# Designing a nanobody against a bacterial DUF1444 family protein

An arginine stands on a helix of this bacterial DUF1444 family protein, amid acidic side chains and valines. That helix, with nearby strands and loops, forms the site for a nanobody binder. All structures and effects on binding described here come from computation, not experiment.

Target sequence: MYTYLQNRHLFEEGFTEDGLHSTALANLSLIPYKIHANSNIFSIIAGGDFEASMVLNKHILKYINKHFKCGVVAAIPARDIFAFAPVGEMPALRELNDVVERVGDTQDHPLVKWLIRYDGSHWSRLDG

Starting nanobody: QVQLVESGGGLVQAGGSLRLSCVVSGSISGRYEFGWYRQAPGKQRELVAAISSRGRTDYVDSVKGRFTISKDNAKKTVYLQMNSLKPEDTADYFCNLLILSRGLRNVWGQGTQVTVSS

Structure prediction before any mutation:
């Protein structure tokens, strides 16, 4: 699941993968964001560069755990899209799938072409 | 600021035709999709037709073959051609812009009434 946000050894010596990962997570926590309710789903607005990466933002994950006890389903079909909704709401699930299709159809650089689920601790692919 | 203004609604007899127009003011950048939605009294608003920025179209089954969505980029106008109208097509029709860049946002027009008499 954590395929495009995973830090890798970017350059030569002097960096560790764990050290770079921890630094990237700390930096994500500093990015200002808003949560907009939109029809049956919520959308993260964070300036257009980091929305999909915000699935790792600890403040957003804490908010999700506080307000959505059964977890959420999310769509991150491009780097500038992070939309989510409570688990178990069929109209919201349908709307999230539509977002994924519409972004893929517009020929942007798609990231994740499927929905993901947050269970309170981990993201995983939603498969049913 | 993007604004949508619909026109072309009215009263028409069953079997007739009507063309709705949606004029877009303002600038749109990034990924987006236009749609026509309708809402009959006592019912939820439903998608009727959608057209992507690249021209791909999609329709609800009940209007396939009768309705055509199109756009004219030079005139910044989205159309819904409605043929073979039925009384069950009676509704308020709304133009929608779904912006799919830098977050997800909807812009709605004020709607135009279509009434199909038997």
């Amino acid at each position: 699941m954590y395929t495009y946000l995973q830090n890798r050894h970017l350059f030569e010596e002097g960096f560790t993968e764990d050290g770079l990962h921890s630094t990237a997570l700390a930096n994500l926590s500093l990015i200002p964001y808003k949560i907009h309710a939109n029809s049956n789903i919520f959308s993260i607005i964070a300036g257009g560069d980091f929305e999909a990466s915000m699935v790792l933002n600890k403040h957003i994950l804490k908010y999700i755990n506080k307000h959505f006890k059964c977890g959420v389903v999310a769509a991150i079909p491009a780097r500038d899209i992070f939309a989510f909704a409570p688990v178990g709401e069929m109209p919201a699930l349908r709307e999230l799938n539509d977002v994924v299709e519409r972004v893929g159809d517009t020929q942007d650089h798609p990231l994740v072409k499927w929905l993901i689920r947050y269970d309170g601790s981990h993201w995983s692919r939603l498969d049913g | 600021q993007v604004q949508l203004v619909e026109s072309g609604g009215g009263l028409v007899q069953a079997g007739g035709s009507l063309r709705l127009s949606c004029v877009v003011s303002g600038s749109i950048s990034g990924r987006y999709e236009f749609g026509w939605y309708r809402q009959a009294p006592g019912k939820q608003r439903e998608l009727v037709a959608a057209i992507s920025s690249r021209g791909r179209t999609d329709y609800v089954d009940s209007v396939k073959g009768r309705f055509t969505i199109s756009k004219d980029n030079a005139k910044k106008t989205v159309y819904l051609q409605m043929n073979s109208l039925k009384p069950e097509d009676t509704a308020d029709y709304f133009c929608n812009l779904l912006i799919l860049s830098r977050g997800l946002r909807n812009v709605w027009g004020q709607g135009t009434q279509v009434t199909v008499s038997s």

Numbering runs sequentially along each chain, not by an antibody scheme. Each mutant is built on and compared with the reference, the best design so far, initially the starting nanobody.

## R56H/L98D/S101Y

What is the expected affinity change for R56H/L98D/S101Y?

Result: A large decrease, with no reliable pose. In the reference, binder Arg56 (CDR2) forms a salt bridge with target Asp105. In CDR3, Leu98 rests against target Arg102, and Ser101 grazes target Asp80 and Ile81. Losing the charge pair and a nonpolar contact may both matter.

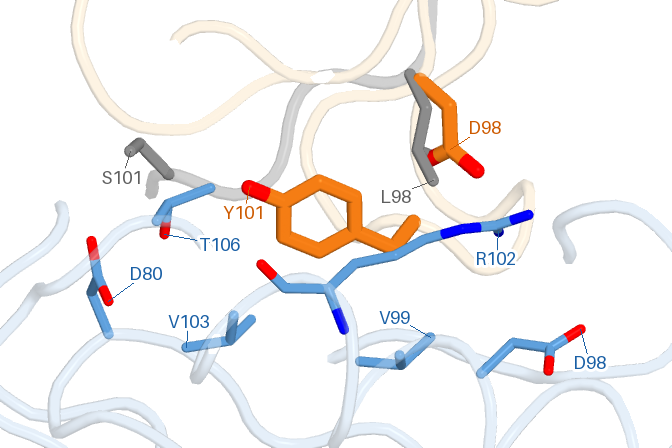
L98D and S101Y overlaid on the reference pose near target Asp80 and Arg102, with old side chains gray, new ones orange and target residues blue. Dashes in these pictures mark polar contacts in a single prediction; the text follows the consensus of the predictions, so the two can differ.

## R31K/R102K/R105L

Is R31K/R102K/R105L predicted to bind less or more avidly than the reference?

Result: Much less avidly, and its placement is uncertain. Binder Arg31 (CDR1) originally pairs with target Asp80 and lies against Val103 and Thr106. In CDR3, binder Arg102 hydrogen-bonds with target Gly47 and Asp80, while Arg105 skims target Asn38 and Ile45. Lysine keeps arginine's charge but lacks its broad hydrogen-bonding tip, one possible cause.

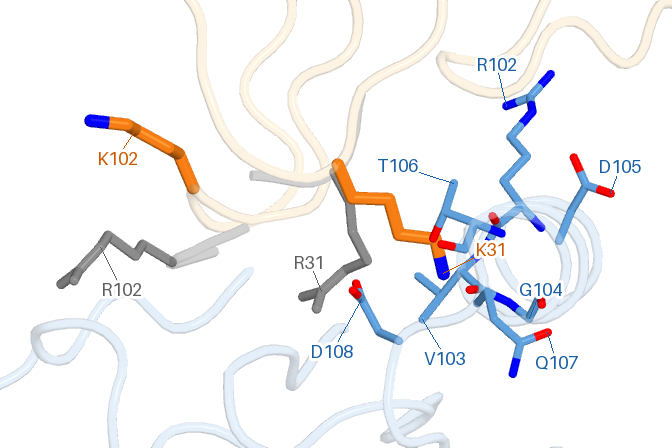
R31K and R102K overlaid on the reference pose, with target Val103, Thr106 and Gln107.

## S101K/L104P

Is it true that S101K/L104P would leave predicted binding unaffected?

Result: No, it would drop sharply, leaving no dependable pose. Binder Ser101 makes little contact, but Leu104 (CDR3) touches target Val99 and forms a backbone hydrogen bond with target Ser43. Proline lacks a backbone NH and could break that pairing, although the lysine may also contribute.

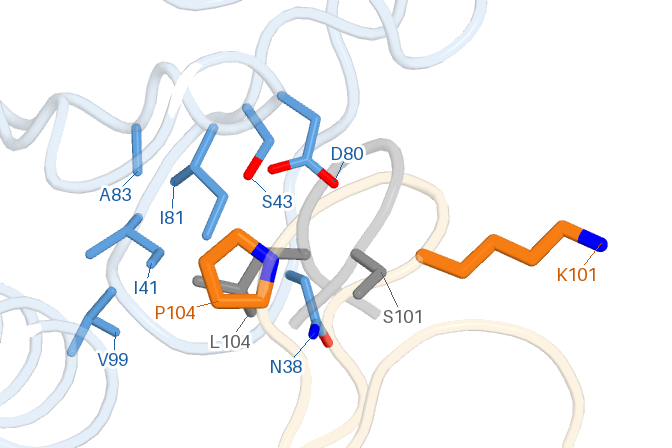
L104P and S101K near target Ser43, Ile81 and Val99.

## E33D/G103S/R105D

Does E33D/G103S/R105D disrupt the modelled association?

Result: Yes, severely, and no convincing pose emerges. In the reference, binder Glu33 (CDR1) forms a salt bridge with target Arg102, and Gly103 (CDR3) bonds backbone to backbone with target Asp80. Serine may crowd that close approach, but the shorter acid at 33 and the charge reversal at 105 are also suspects.

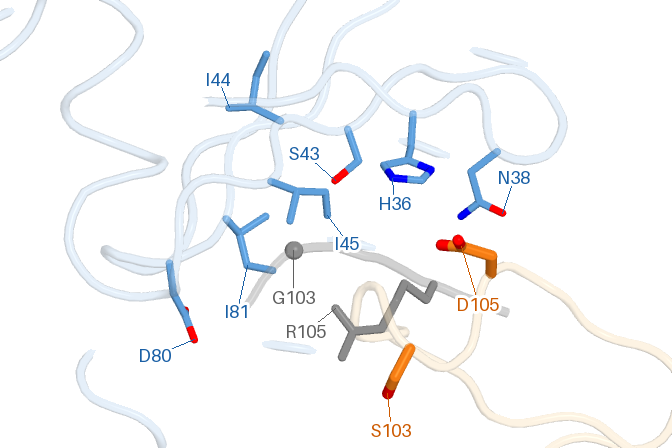
G103S and R105D overlaid on the reference pose near target Asn38, Ile45 and Asp80.

## R56Q/L98D

How is affinity expected to change with R56Q/L98D?

Result: It falls steeply, and the pose is unresolved. Glutamine cannot reproduce binder Arg56's salt bridge with target Asp105. Aspartate at binder 98 might seem to suit target Arg102, but it sacrifices leucine's nonpolar surface in an acidic neighborhood. Neither change is tested alone.

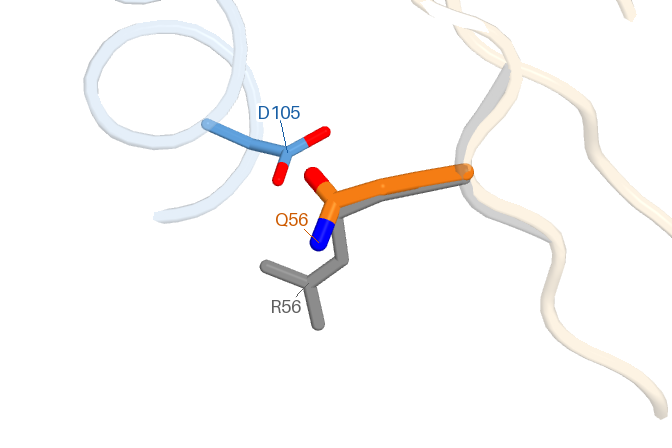
R56Q overlaid on the reference pose beside target Asp105.

## L100Y/S101G/G103I

Should L100Y/S101G/G103I bind less or more avidly, according to prediction?

Result: Far less avidly, without a trustworthy pose. In the reference CDR3, Leu100 contacts target Val103. The mutant enlarges that side chain, loosens the backbone at 101 and puts a branched residue where Gly103 meets target Asp80. Crowding is a plausible explanation.

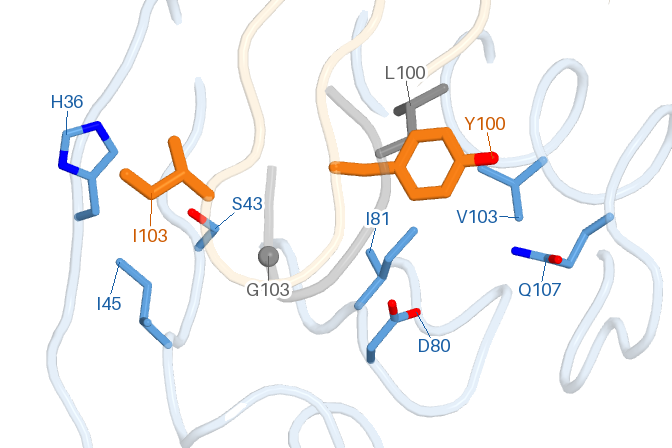
G103I and L100Y among target Asp80, Ile81 and Val103.

## R31H

Would R31H leave predicted binding as it is?

Result: No, binding would weaken greatly, with no credible pose. This single change isolates binder Arg31. Histidine is shorter and mostly neutral, so it probably cannot sustain the salt bridge to target Asp80 while covering target Val103 and Thr106.

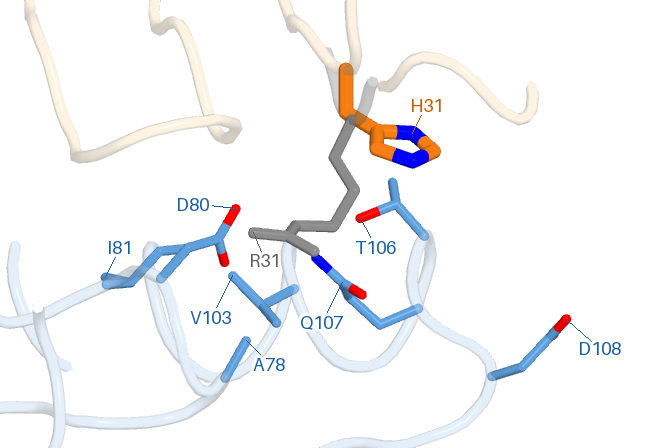
R31H near target Asp80, Val103 and Thr106.

## L100F/S101G/G103P

Is L100F/S101G/G103P predicted to disrupt association?

Result: Yes, badly, and the binder cannot be placed with assurance. Phenylalanine preserves the nonpolar character of binder 100, which faces target Val103. Proline, however, restricts the backbone where binder Gly103 bonds with target Asp80. It is a likely culprit, though the three changes are not separated.

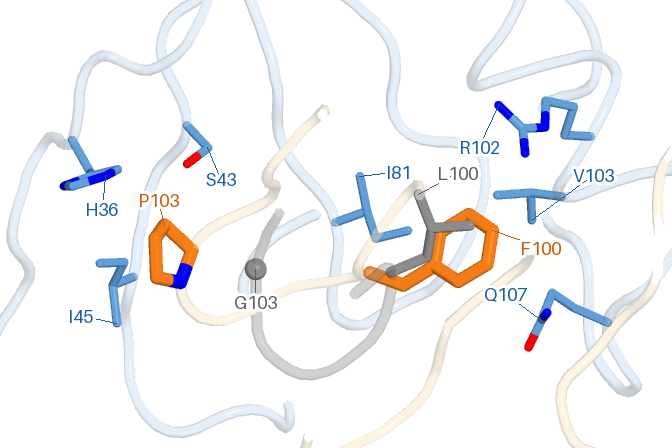
L100F and G103P near target Ile45, Ile81 and Val103.

## E33S/F34V

What affinity change is expected from E33S/F34V?

Result: An increase, and this mutant becomes the reference. In CDR1, Ser33 replaces glutamate's salt bridge to target Arg102 with side-chain and backbone hydrogen bonds. Val34 brushes that arginine, whereas Phe34 has no steady target contact. Framework Tyr37 gains hydrogen bonds to target Asp98 and Arg102, while CDR3 loses bonds to target Asp80 and Asn38. The smaller residues may let the target arginine settle closer.

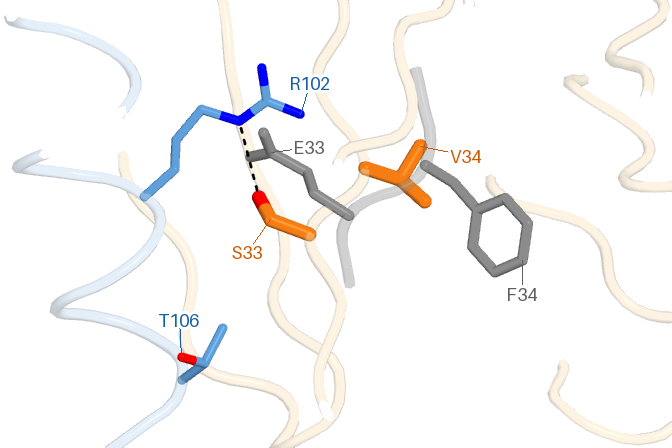
E33S and F34V with target Arg102 and Thr106.

## S52T/G103Q

Does S52T/G103Q bind less or more avidly in the model?

Result: Much less avidly. In CDR2, Thr52 still touches target Thr106 but loses serine's hydrogen bond to the target Asp105 backbone. Binder Gln103 reaches target His36 and Ile45 but gives up glycine's backbone bond to Asp80. Binder Leu104 also loses its bond to target Ser43, suggesting that added bulk displaces CDR3.

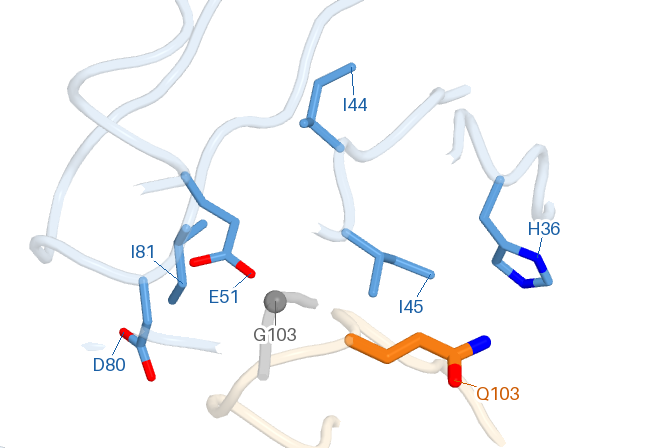
G103Q among target His36, Ile45 and Asp80.

## R54Y/N96A/L98R

Is it true that R54Y/N96A/L98R makes no difference to predicted binding?

Result: No, binding would fall sharply, with no reliable pose. In the reference, binder Arg54 (CDR2) pairs with target Asp108. In CDR3, Asn96 hydrogen-bonds to target Arg102, and Leu98 contacts both it and target Val99. The changes remove a charge partner and a polar side chain while bringing positive charge beside the target arginine; any could hurt.

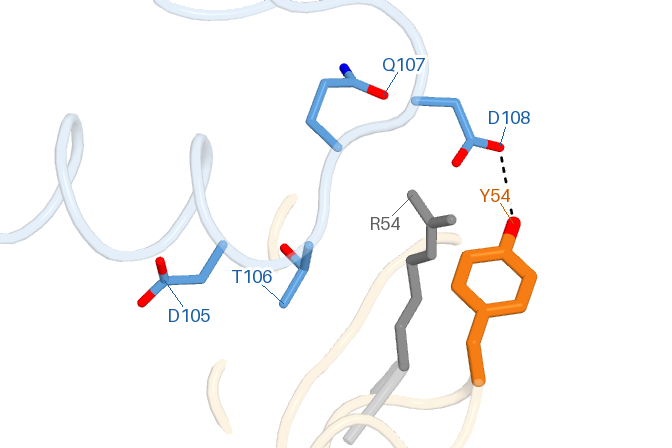
R54Y near target Thr106, Gln107 and Asp108.

## S52G

Does S52G disrupt the predicted association?

Result: No, it strongly promotes association and becomes the reference. Binder Gly52 gives up serine's bond to target Asp105 and only grazes Thr106 and Gln107. The pose shifts, however, and hydrogen bonds form from binder Tyr32 to target Gln107, binder Ser33 to target Thr106, and binder Arg56 to the target Gly104 backbone. Some contacts lapse, including binder Arg31's with target Thr106. Removing the side chain apparently makes room for a better overall fit.

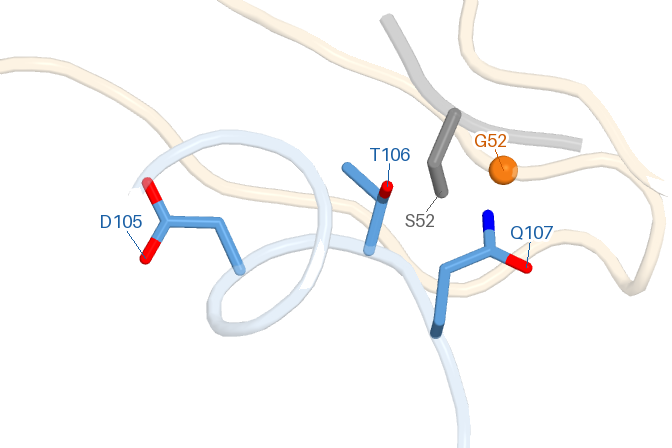
S52G beside target Asp105, Thr106 and Gln107.

## S33E

What is the expected effect of S33E on affinity?

Result: A large decrease. Binder Glu33 restores the salt bridge to target Arg102 but forfeits serine's hydrogen bonds to Arg102 and Thr106. The pose moves, breaking the bonds from binder Tyr32 to target Gln107 and binder Tyr37 to target Arg102. A small polar residue seems to fit here better than a longer, oppositely charged one.

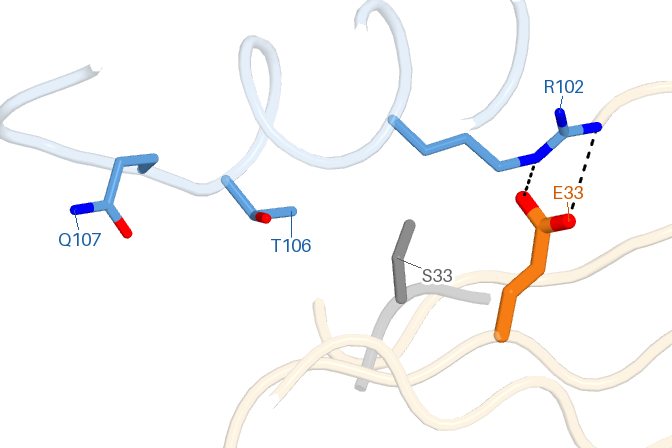
S33E with target Arg102, Thr106 and Gln107.

## L100F/R102V/L104V

Is L100F/R102V/L104V expected to bind less or more avidly?

Result: More avidly, making it the new reference. Binder Phe100 retains leucine's contacts with target Ile81, Val103 and Gln107. Binder Val102 rests on target Ile45, which the arginine only skims. Binder Val104 keeps target Val99 and the backbone bond to Ser43, trades Ile81 for Ile41, and loses a bond to His36. Better nonpolar fit may explain the gain, though no change earns individual credit. Phe100 is evidently tolerated here, where Ser101 and Gly103 remain.

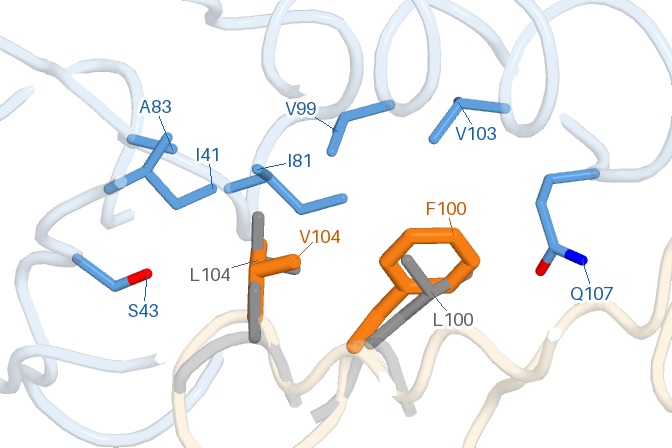
L104V and L100F among target Ile41, Ile81, Val99 and Val103.

## S53R/R56N

Would predicted binding be unaffected by S53R/R56N?

Result: No, it would drop greatly. In CDR2, Arg53 finds no steady partner, whereas serine grazes target Gln107. Binder Arg56 hydrogen-bonds to the backbone of target Gly104, Asp105 and Gln107, but the shorter Asn56 reaches only Asp105. Binder Asp58 also approaches target Glu101, a like charge. Losing arginine's reach probably matters most.

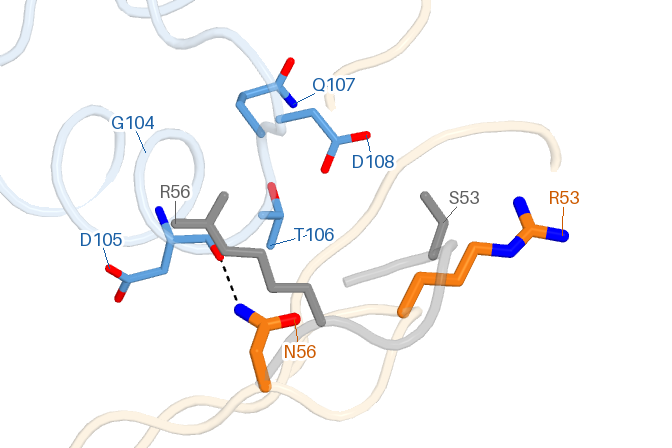
R56N and S53R near target Gly104, Asp105 and Gln107.

## What this target wants

The best design carries E33S/F34V/S52G/L100F/R102V/L104V. It has a confidently modelled interface and is predicted to bind far better than the starting nanobody.

Final sequence: QVQLVESGGGLVQAGGSLRLSCVVSGSISGRYSVGWYRQAPGKQRELVAAIGSRGRTDYVDSVKGRFTISKDNAKKTVYLQMNSLKPEDTADYFCNLLIFSVGVRNVWGQGTQVTVSS

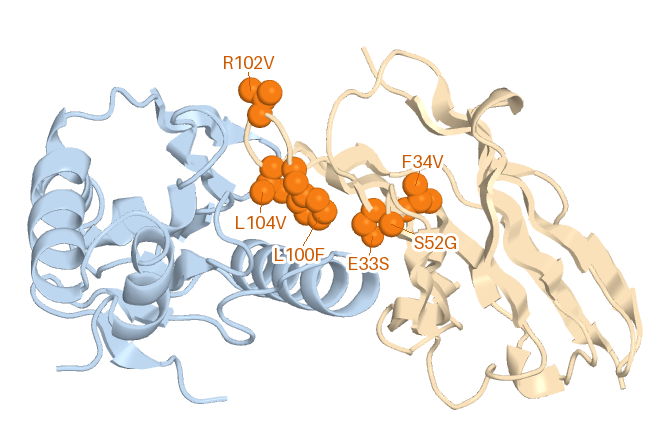
The whole final complex, with the target pale blue, the binder pale orange and side chains that differ from the start as orange spheres.

The predictions favor surrounding target Arg102 with neutral partners: hydrogen bonds from binder Ser33, Tyr37 and Asn96, and nonpolar contact from Leu47 and Leu98. They favor arginines at binder 31 and 54, pairing with target Asp80 and Asp108, and at 56, reaching the backbone around target Asp105.

In CDR3, they favor nonpolar residues at 100, 102 and 104, covering target Ile41, Ile45, Ile81, Val99 and Val103, with the backbone bond to target Ser43 preserved. Glycine is preferred at binder 52, apparently because it leaves room.

The clearest things to avoid, each tested alone, are histidine at binder 31 and a return to glutamate at 33 or serine at 52. Shortening Arg56, charging position 98, replacing Gly103 and putting proline at 104 also accompany large predicted losses, but only in combined changes, so those cautions are less certain.